Scientist: A phenylalanine sits on a strand beside a lysine-rich helix in our target, a ubiquitin-like domain-containing protein from Blastocladiales.

The target is: MADDRKPDVKPAAGGAVQQVTLKLRDPQGNEIEFKVKSTTKFHKIAKAYADKKNIDLAGLRFQVDGERVDLLSEQTVSELDLEDGDIVDVEINQVGGGPAPL

The starting minibinder is: NSSSDDEDDIDWVVLKLQIIYQEIGSAERVIAALRGGGFAELAKNYPKLVAAYDKLKAKGKLDAIIEEFEEMVKKN

Co-folded model of the target and the binder:
């Protein structure tokens, strides 16, 4: 962990809009870089990624620091505690196990 | 149909413009296409993007798209 304090609460206390560069990285190590505002809702970034990869968004899972991102929650970059240079892990849902996705 | 709907669309469009910018290597070509027409040809592989651009342009939001895109690509 690079140089962070112990977090207590992770709201965007400052409210300031900052530009944040995020890297969306698949399990193969391929990365797509997006520069966004800290107020950008993450589901928009996910949607742009899915469209670029030509994969249905429902077939993707996004994780930040090991925790799954709920795209329906409309969380922003700052609400997910994403900072400049952070990596979001992208996983493709397996279909071999007989999923019943919504 | 709320007023915040347009800002969400602008954000999404600017994200996709960054992808095109990385493919072409010229922010000026993207901006010229946004302003002068020919964007549908530039982004022909992204029909949803062209549709969103057309809707936002018709609402007078083209300047907002260009301004936001310029800010995102102007980083040193």
């Amino acid at each position: 962990m690079a140089d962070d304090r112990k977090p207590d609460v992770k709201p965007a206390a400052g409210g300031a809009v900052q530009q944040v560069t995020l890297k969306l990285r698949d399990p193969q190590g391929n990365e797509i870089e997006f520069k966004v505002k800290s107020t950008t809702k993450f589901h928009k970034i996910a949607k742009a990624y899915a469209d670029k990869k030509n994969i249905d968004l429902a077939g993707l899972r996004f994780q930040v620091d090991g925790e799954r991102v709920d795209l329906l929650s409309e969380q922003t970059v700052s609400e997910l505690d994403l900072e400049d240079g952070d990596i979001v892990d992208v996983e493709i849902n397996q279909v071999g196990g007989g999923p019943a996705p919504l | 149909n709320s007023s915040s709907d347009d800002e969400d669309d602008i954000d999404w469009v600017v994200l996709k413009l960054q992808i095109i910018y990385q493919e072409i290597g010229s922010a000026e070509r993207v901006i010229a296409a946004l302003r002068g027409g020919g964007f549908a040809e530039l982004a022909k592989n992204y029909p949803k993007l062209v549709a969103a651009y057309d809707k936002l342009k018709a609402k007078g939001k083209l300047d907002a798209i260009i301004e936001e895109f310029e800010e995102m690509v102007k980083k040193n």

Colleague: Every structure and outcome here is computed from modelled interfaces, not measured. The binder's first helix lies across that phenylalanine, target Phe34, with its fifth helix alongside.

Scientist: Binder Glu71 only grazes target Gln19. What does Glu71Tyr do?

Colleague: The calculation has no real preference, so the parent sequence stays. Tyrosine also just grazes Gln19, although binder Met72 gains a backbone hydrogen bond there.

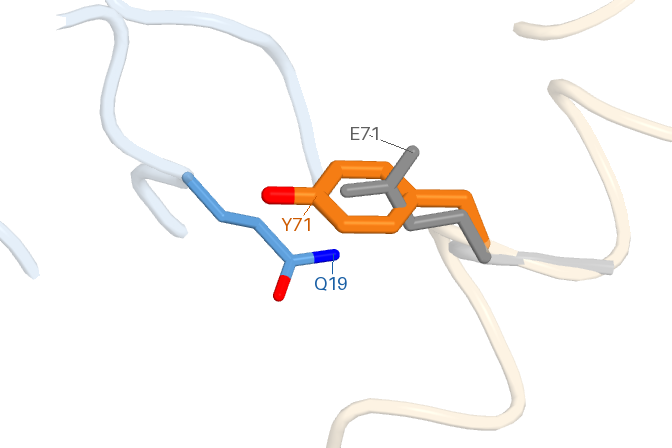
Glu71Tyr near target Gln19, with the old side chain gray, the new one orange and target residues blue. Dashes in these pictures mark polar contacts in a single prediction; only those that persist from model to model count as bonds in the text.

Scientist: What about Glu7Lys, Leu15Ala, Lys16Glu and Ile19Leu together? Glu7 has no steady partner. Leu15 touches target Phe34, Ile45 and Ala48; Lys16 touches Ala48 and pairs with Asp51; Ile19 meets Phe34 and Lys52.

Colleague: That design is strongly disfavored by the calculation, with no reliable pose. Lost packing and an acid facing target Asp51 may both contribute.

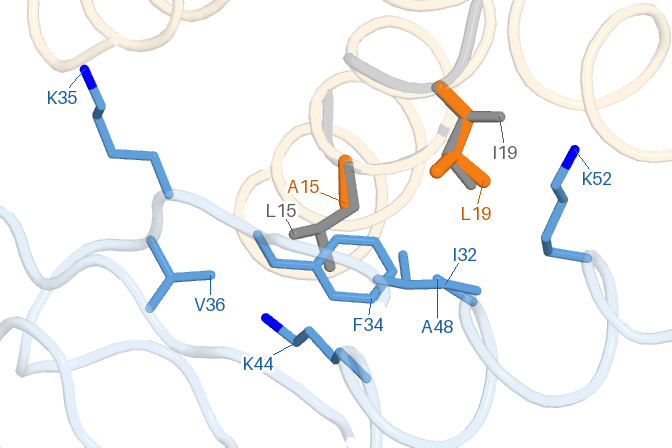
Leu15Ala and Ile19Leu, overlaid on the parent pose, near target Phe34, Ala48 and Lys52.

Scientist: And Asp11Thr, Leu15Ile, Gln22Pro and Glu68Val? Asp11 lacks steady contacts, Gln22 hydrogen-bonds to target Glu33's backbone, and Glu68 forms a salt bridge with target Lys37.

Colleague: It is a much poorer predicted binder, and its placement is uncertain. Proline could disrupt the helix, but the mutations cannot be separated.

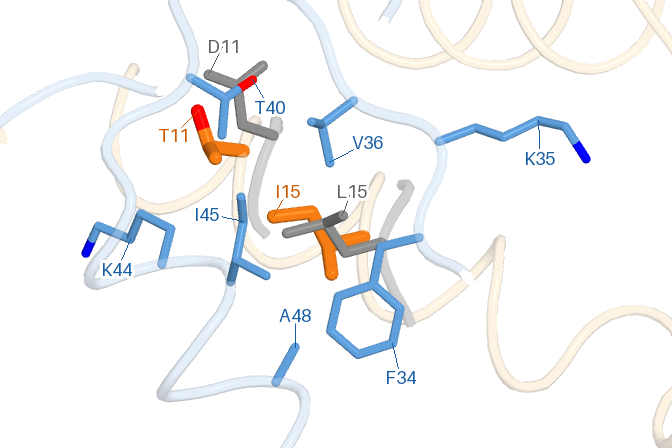
Leu15Ile and Asp11Thr near target Phe34, Thr40 and Ala48.

Scientist: Suppose Asp11Tyr and Glu71Lys come with Lys16Val and Glu68Gln, replacing the partners of target Asp51 and Lys37.

Colleague: The calculation heavily disfavors them and settles on no pose. Removing those salt bridges is one possible cause.

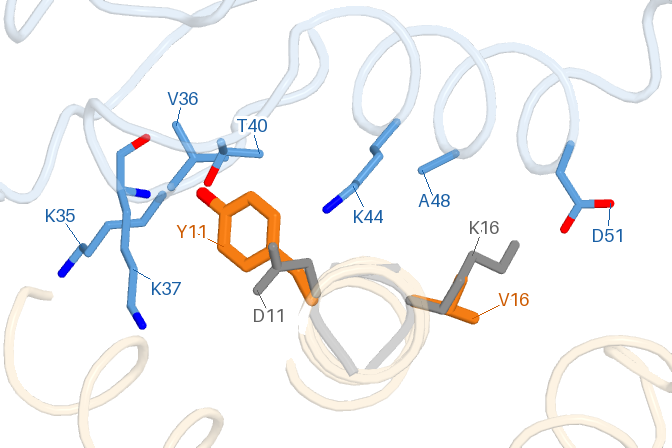
Lys16Val and Asp11Tyr, overlaid on the parent pose, near target Lys37, Ala48 and Asp51.

Scientist: How about Asp11Leu, Gln18Asn, Glu23Thr and Glu68Lys? Gln18 rests against target Lys35 and hydrogen-bonds to its backbone, while Glu23 pairs with target Lys52.

Colleague: Predicted binding falls sharply, without a dependable pose. Trading acids for neutral or positive residues probably suits this lysine-rich surface badly.

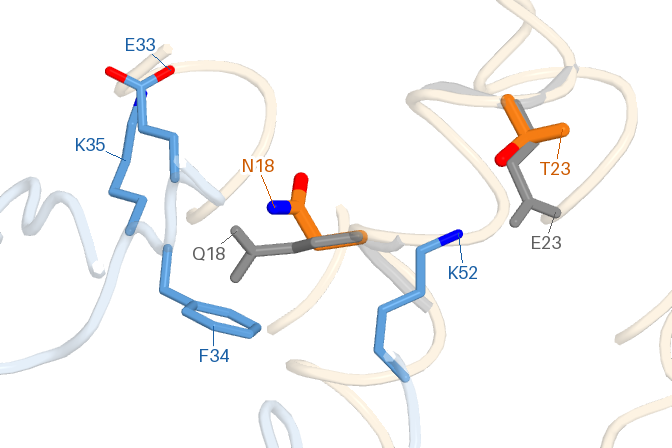
Gln18Asn and Glu23Thr, overlaid on the parent pose, near target Lys35 and Lys52.

Scientist: Take Leu15Val alone, at the contact with target Phe34, Ile45 and Ala48.

Colleague: This is a poorer predicted binder, with no trustworthy placement. Valine is shorter and less suited to helices, so it may fill the space between the target's strand and helix less well.

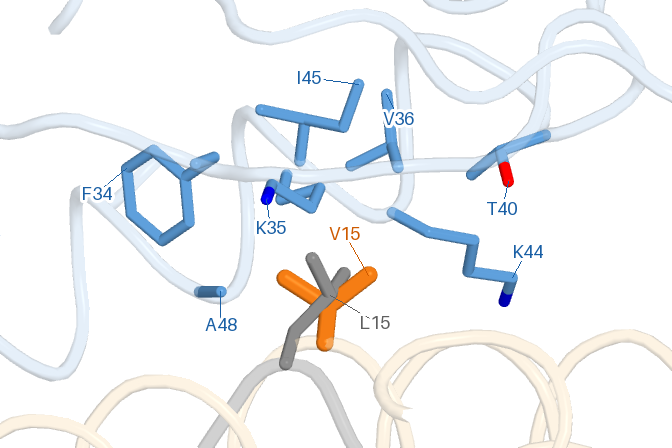
Leu15Val near target Phe34, Ile45 and Ala48.

Scientist: What of Ile19Glu, where isoleucine touches target Phe34 and Lys52?

Colleague: It is strongly disfavored, and no clear pose emerges. Despite the nearby lysine, a charge against the phenylalanine ring is probably costly.

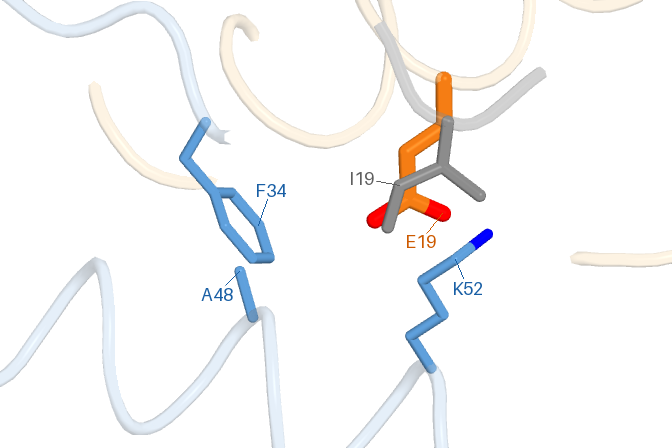
Ile19Glu near target Phe34, Ala48 and Lys52.

Scientist: Does Glu7Gln matter, given that Glu7 has no steady partner?

Colleague: The prediction is essentially unchanged, and the parent sequence remains. Glutamine only brushes target Lys37, suggesting a peripheral position.

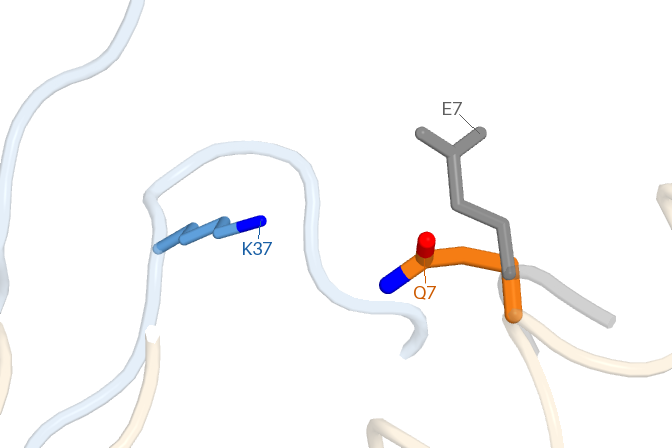
Glu7Gln near target Lys37.

Scientist: And Lys16Met? The lysine touches target Ala48 and forms a salt bridge with Asp51.

Colleague: The calculation strongly favors it, and this design becomes the parent sequence. Methionine lies against target Ala48 and Asp51. Although the salt bridge goes, a flexible nonpolar chain probably covers this patch better, and it removes a positive charge near the target's lysines.

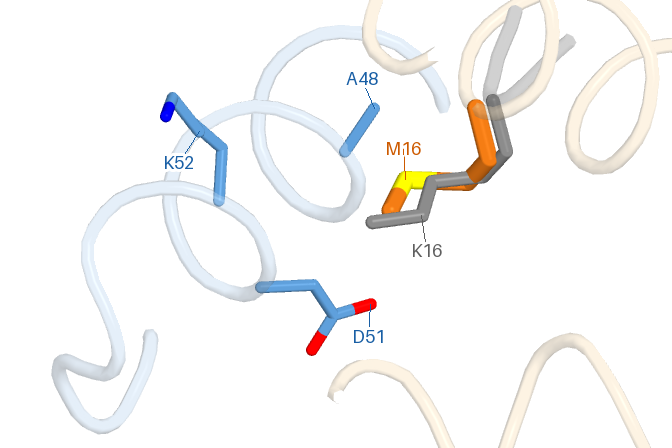
Lys16Met near target Ala48, Asp51 and Lys52.

Scientist: Now consider Asp8Val, Leu15Val, Gln22Glu and Met72Ala. On the target, Asp8 pairs with Lys41 and touches Lys44, Leu15 now also reaches Lys44, Gln22 binds Glu33's backbone, and Met72 contacts Gln19, Lys35 and Lys37.

Colleague: The result is a far poorer predicted binder. Val8 has no steady partner, Val15 retains only target Phe34 and Ala48, and Ala72 hardly reaches the target. Glu22 puts a like charge beside target Glu33. These changes probably outweigh binder Asp11's new contact with target Thr40.

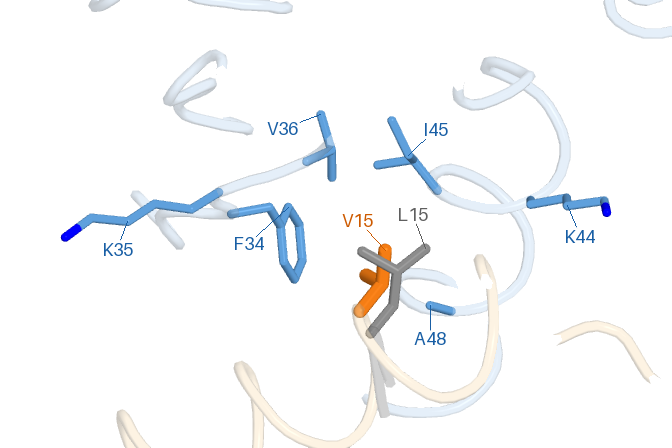
Leu15Val near target Phe34, Lys44, Ile45 and Ala48.

Scientist: What happens with Asp8Asn, Gln18Gly, Gln22Ile and Lys48Ser? Those glutamines bind the target strand's backbone, Asp8 pairs with target Lys41, and Lys48 skims target Asp51.

Colleague: They are heavily disfavored, leaving the pose unresolved. Neither glycine nor isoleucine can make side-chain hydrogen bonds, which may be part of the reason.

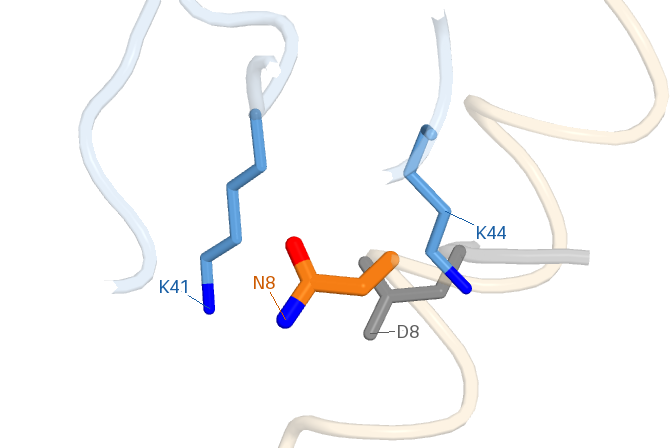
Asp8Asn near target Lys41 and Lys44.

Scientist: And Asp8Arg alone, replacing the acid beside target Lys41 and Lys44?

Colleague: The calculation disfavors it. Arginine loses the salt bridge and scarcely touches Lys44, plausibly through charge repulsion. New contacts from binder Gln22 to target Glu33 and binder Lys74 to target Lys35 do not compensate.

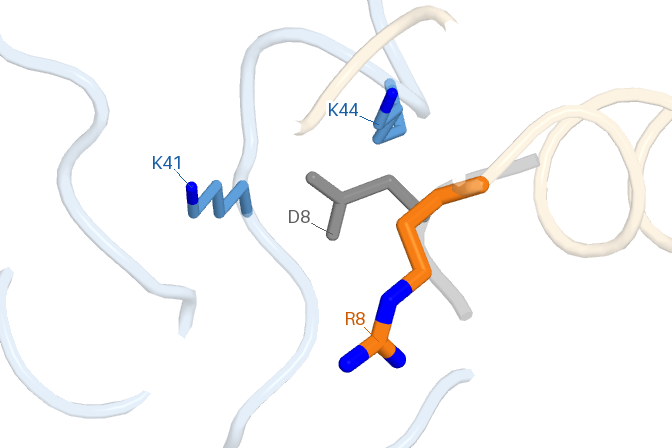
Asp8Arg near target Lys41 and Lys44.

Scientist: Gln18Asn shortens the amide that binds target Lys35's backbone. How does it fare alone?

Colleague: It makes a much poorer predicted binder. Asparagine loses that hydrogen bond, apparently lacking the reach. Binder Leu15 shifts from target Phe34 to Val36, binder Gln22 loses its bond to target Glu33, and binder Met72 leaves target Gln19, though binder Asn76 picks up Lys35. Gln18 seems to hold the helix in register.

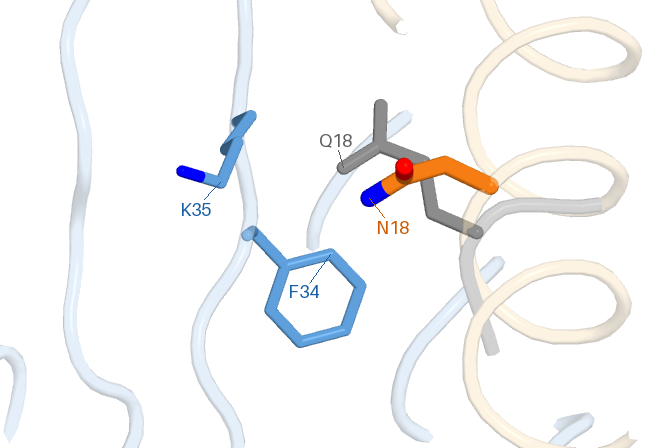
Gln18Asn near target Phe34 and Lys35.

Scientist: What about Ser2Asn, Asp11Glu, Tyr46Met and Lys61Leu? Ser2 and Lys61 lack steady contacts, Asp11 grazes target Lys37, and Tyr46, in a loop, skims target Asp51 and Lys52.

Colleague: This design is a better predicted binder and becomes the parent sequence. Glu11 forms a salt bridge with target Lys44, as does Asp8, which leaves Lys41. Met46 and Met16 settle against target Lys52, and Ile19 gains target Ile32, while Leu15 loses Lys44. Asn2 and Leu61 remain uninvolved. The longer acid and added packing may help, but no mutation is isolated.

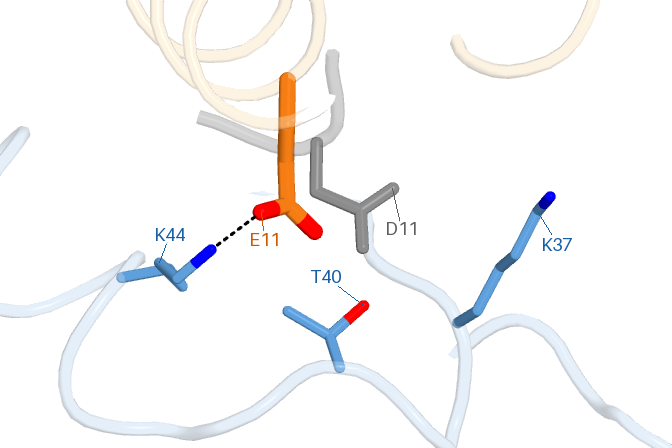
Asp11Glu near target Lys37, Thr40 and Lys44.

Scientist: Consider Glu11Pro, Leu15Met, Gln18Leu and Met46Trp. The old residues respectively contact target Lys44, Phe34 and Ala48, Lys35, and Lys52.

Colleague: The calculation strongly disfavors this combination and cannot place it reliably. Proline may distort the helix, and leucine cannot supply Gln18's hydrogen bond.

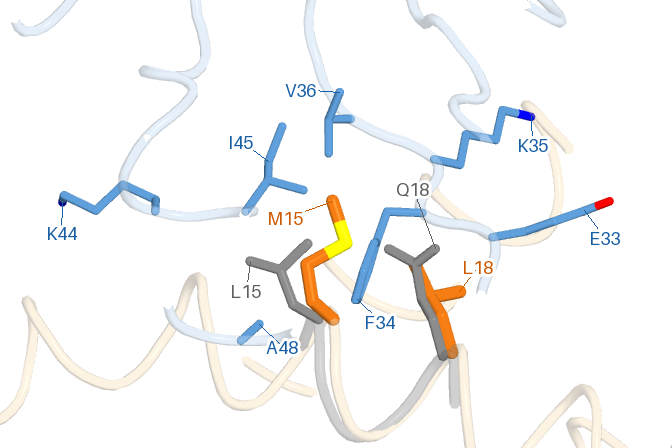
Leu15Met and Gln18Leu, overlaid on the parent pose, near target Phe34, Lys35 and Ala48.

Scientist: And Asp9Glu, Trp12Thr, Lys48Asn and Lys55Glu? Trp12 covers target Lys47, Ala48 and Asp51, hydrogen-bonding to Asp51. Binder Lys48 skims that aspartate, while Asp9 and Lys55 have no steady partners.

Colleague: Predicted binding is far weaker. Thr12 merely brushes target Lys44, binder Leu15 loses target Ala48, and binder Met16 loses target Lys52. Asn48 gains a hydrogen bond to target Asp51, and contacts appear around target Thr40 and Lys44. Losing the large ring is the likeliest cause, though it is not tested alone.

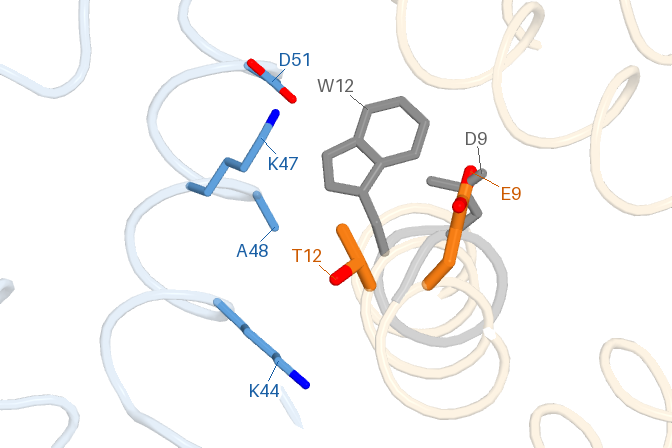
Trp12Thr and Asp9Glu near target Lys44, Lys47, Ala48 and Asp51.

Scientist: What does Met16His do, where methionine spans target Ala48, Asp51 and Lys52?

Colleague: It is strongly disfavored by the calculation. Histidine keeps Ala48 and hydrogen-bonds to Asp51, but loses Lys52. Binder Trp12 loses both Ala48 and Asp51, while Leu15 regains target Lys44. The rigid polar ring may displace its neighbor, so a new hydrogen bond need not be a net gain.

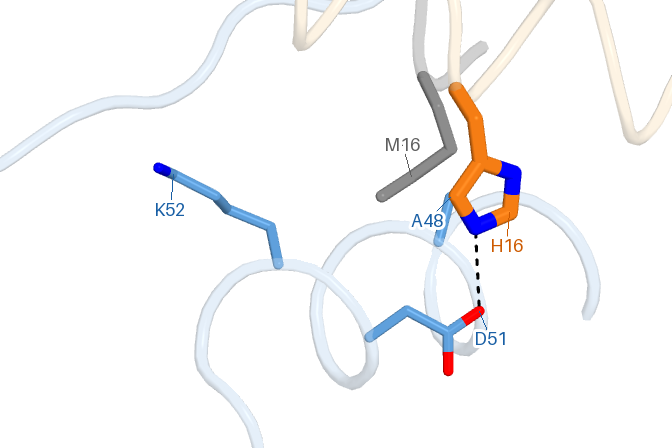
Met16His near target Ala48, Asp51 and Lys52.

Scientist: Which design is best overall?

Colleague: The one carrying Ser2Asn, Asp11Glu, Lys16Met, Tyr46Met and Lys61Leu. It is a far better predicted binder than the start, with a confidently modelled interface.

Its sequence is: NNSSDDEDDIEWVVLMLQIIYQEIGSAERVIAALRGGGFAELAKNMPKLVAAYDKLKAKGLLDAIIEEFEEMVKKN

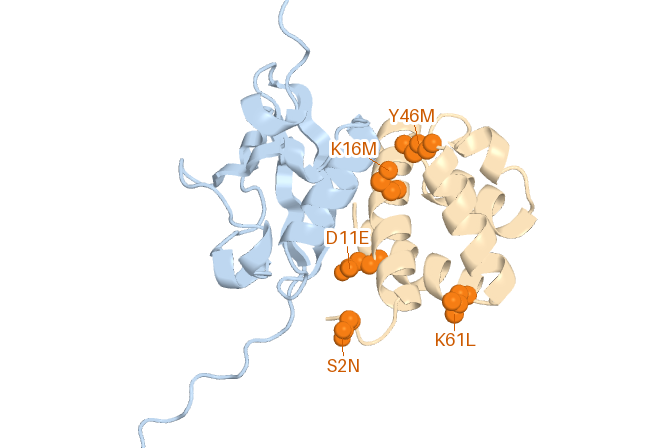
The final complex, with the target pale blue, the binder pale orange and side chains that differ from the start as orange spheres.

Scientist: So what does this target want from a binder?

Colleague: The predictions favor a helix with a nonpolar center: Leu15 and Ile19 over target Phe34, and flexible Met16 and bulky Trp12 across target Ala48 and Asp51. Gln18 needs its full reach to target Lys35's backbone, with Gln22 binding Glu33's backbone nearby.

Around that center, they favor acids facing target lysines: Asp8 and Glu11 at Lys44, Glu23 at Lys52, and Glu68 at Lys37. Binder Met46 and Met72 add packing against Lys52 and Lys37. Evidence for binder positions 11, 12, 22, 23, 46, 68 and 72 comes only from combined mutations and modelled contacts, so it is less certain.

In the binder, the predictions argue against shortening Leu15 or Gln18, an acid at 19, histidine or lysine in place of Met16, and a positive charge at 8.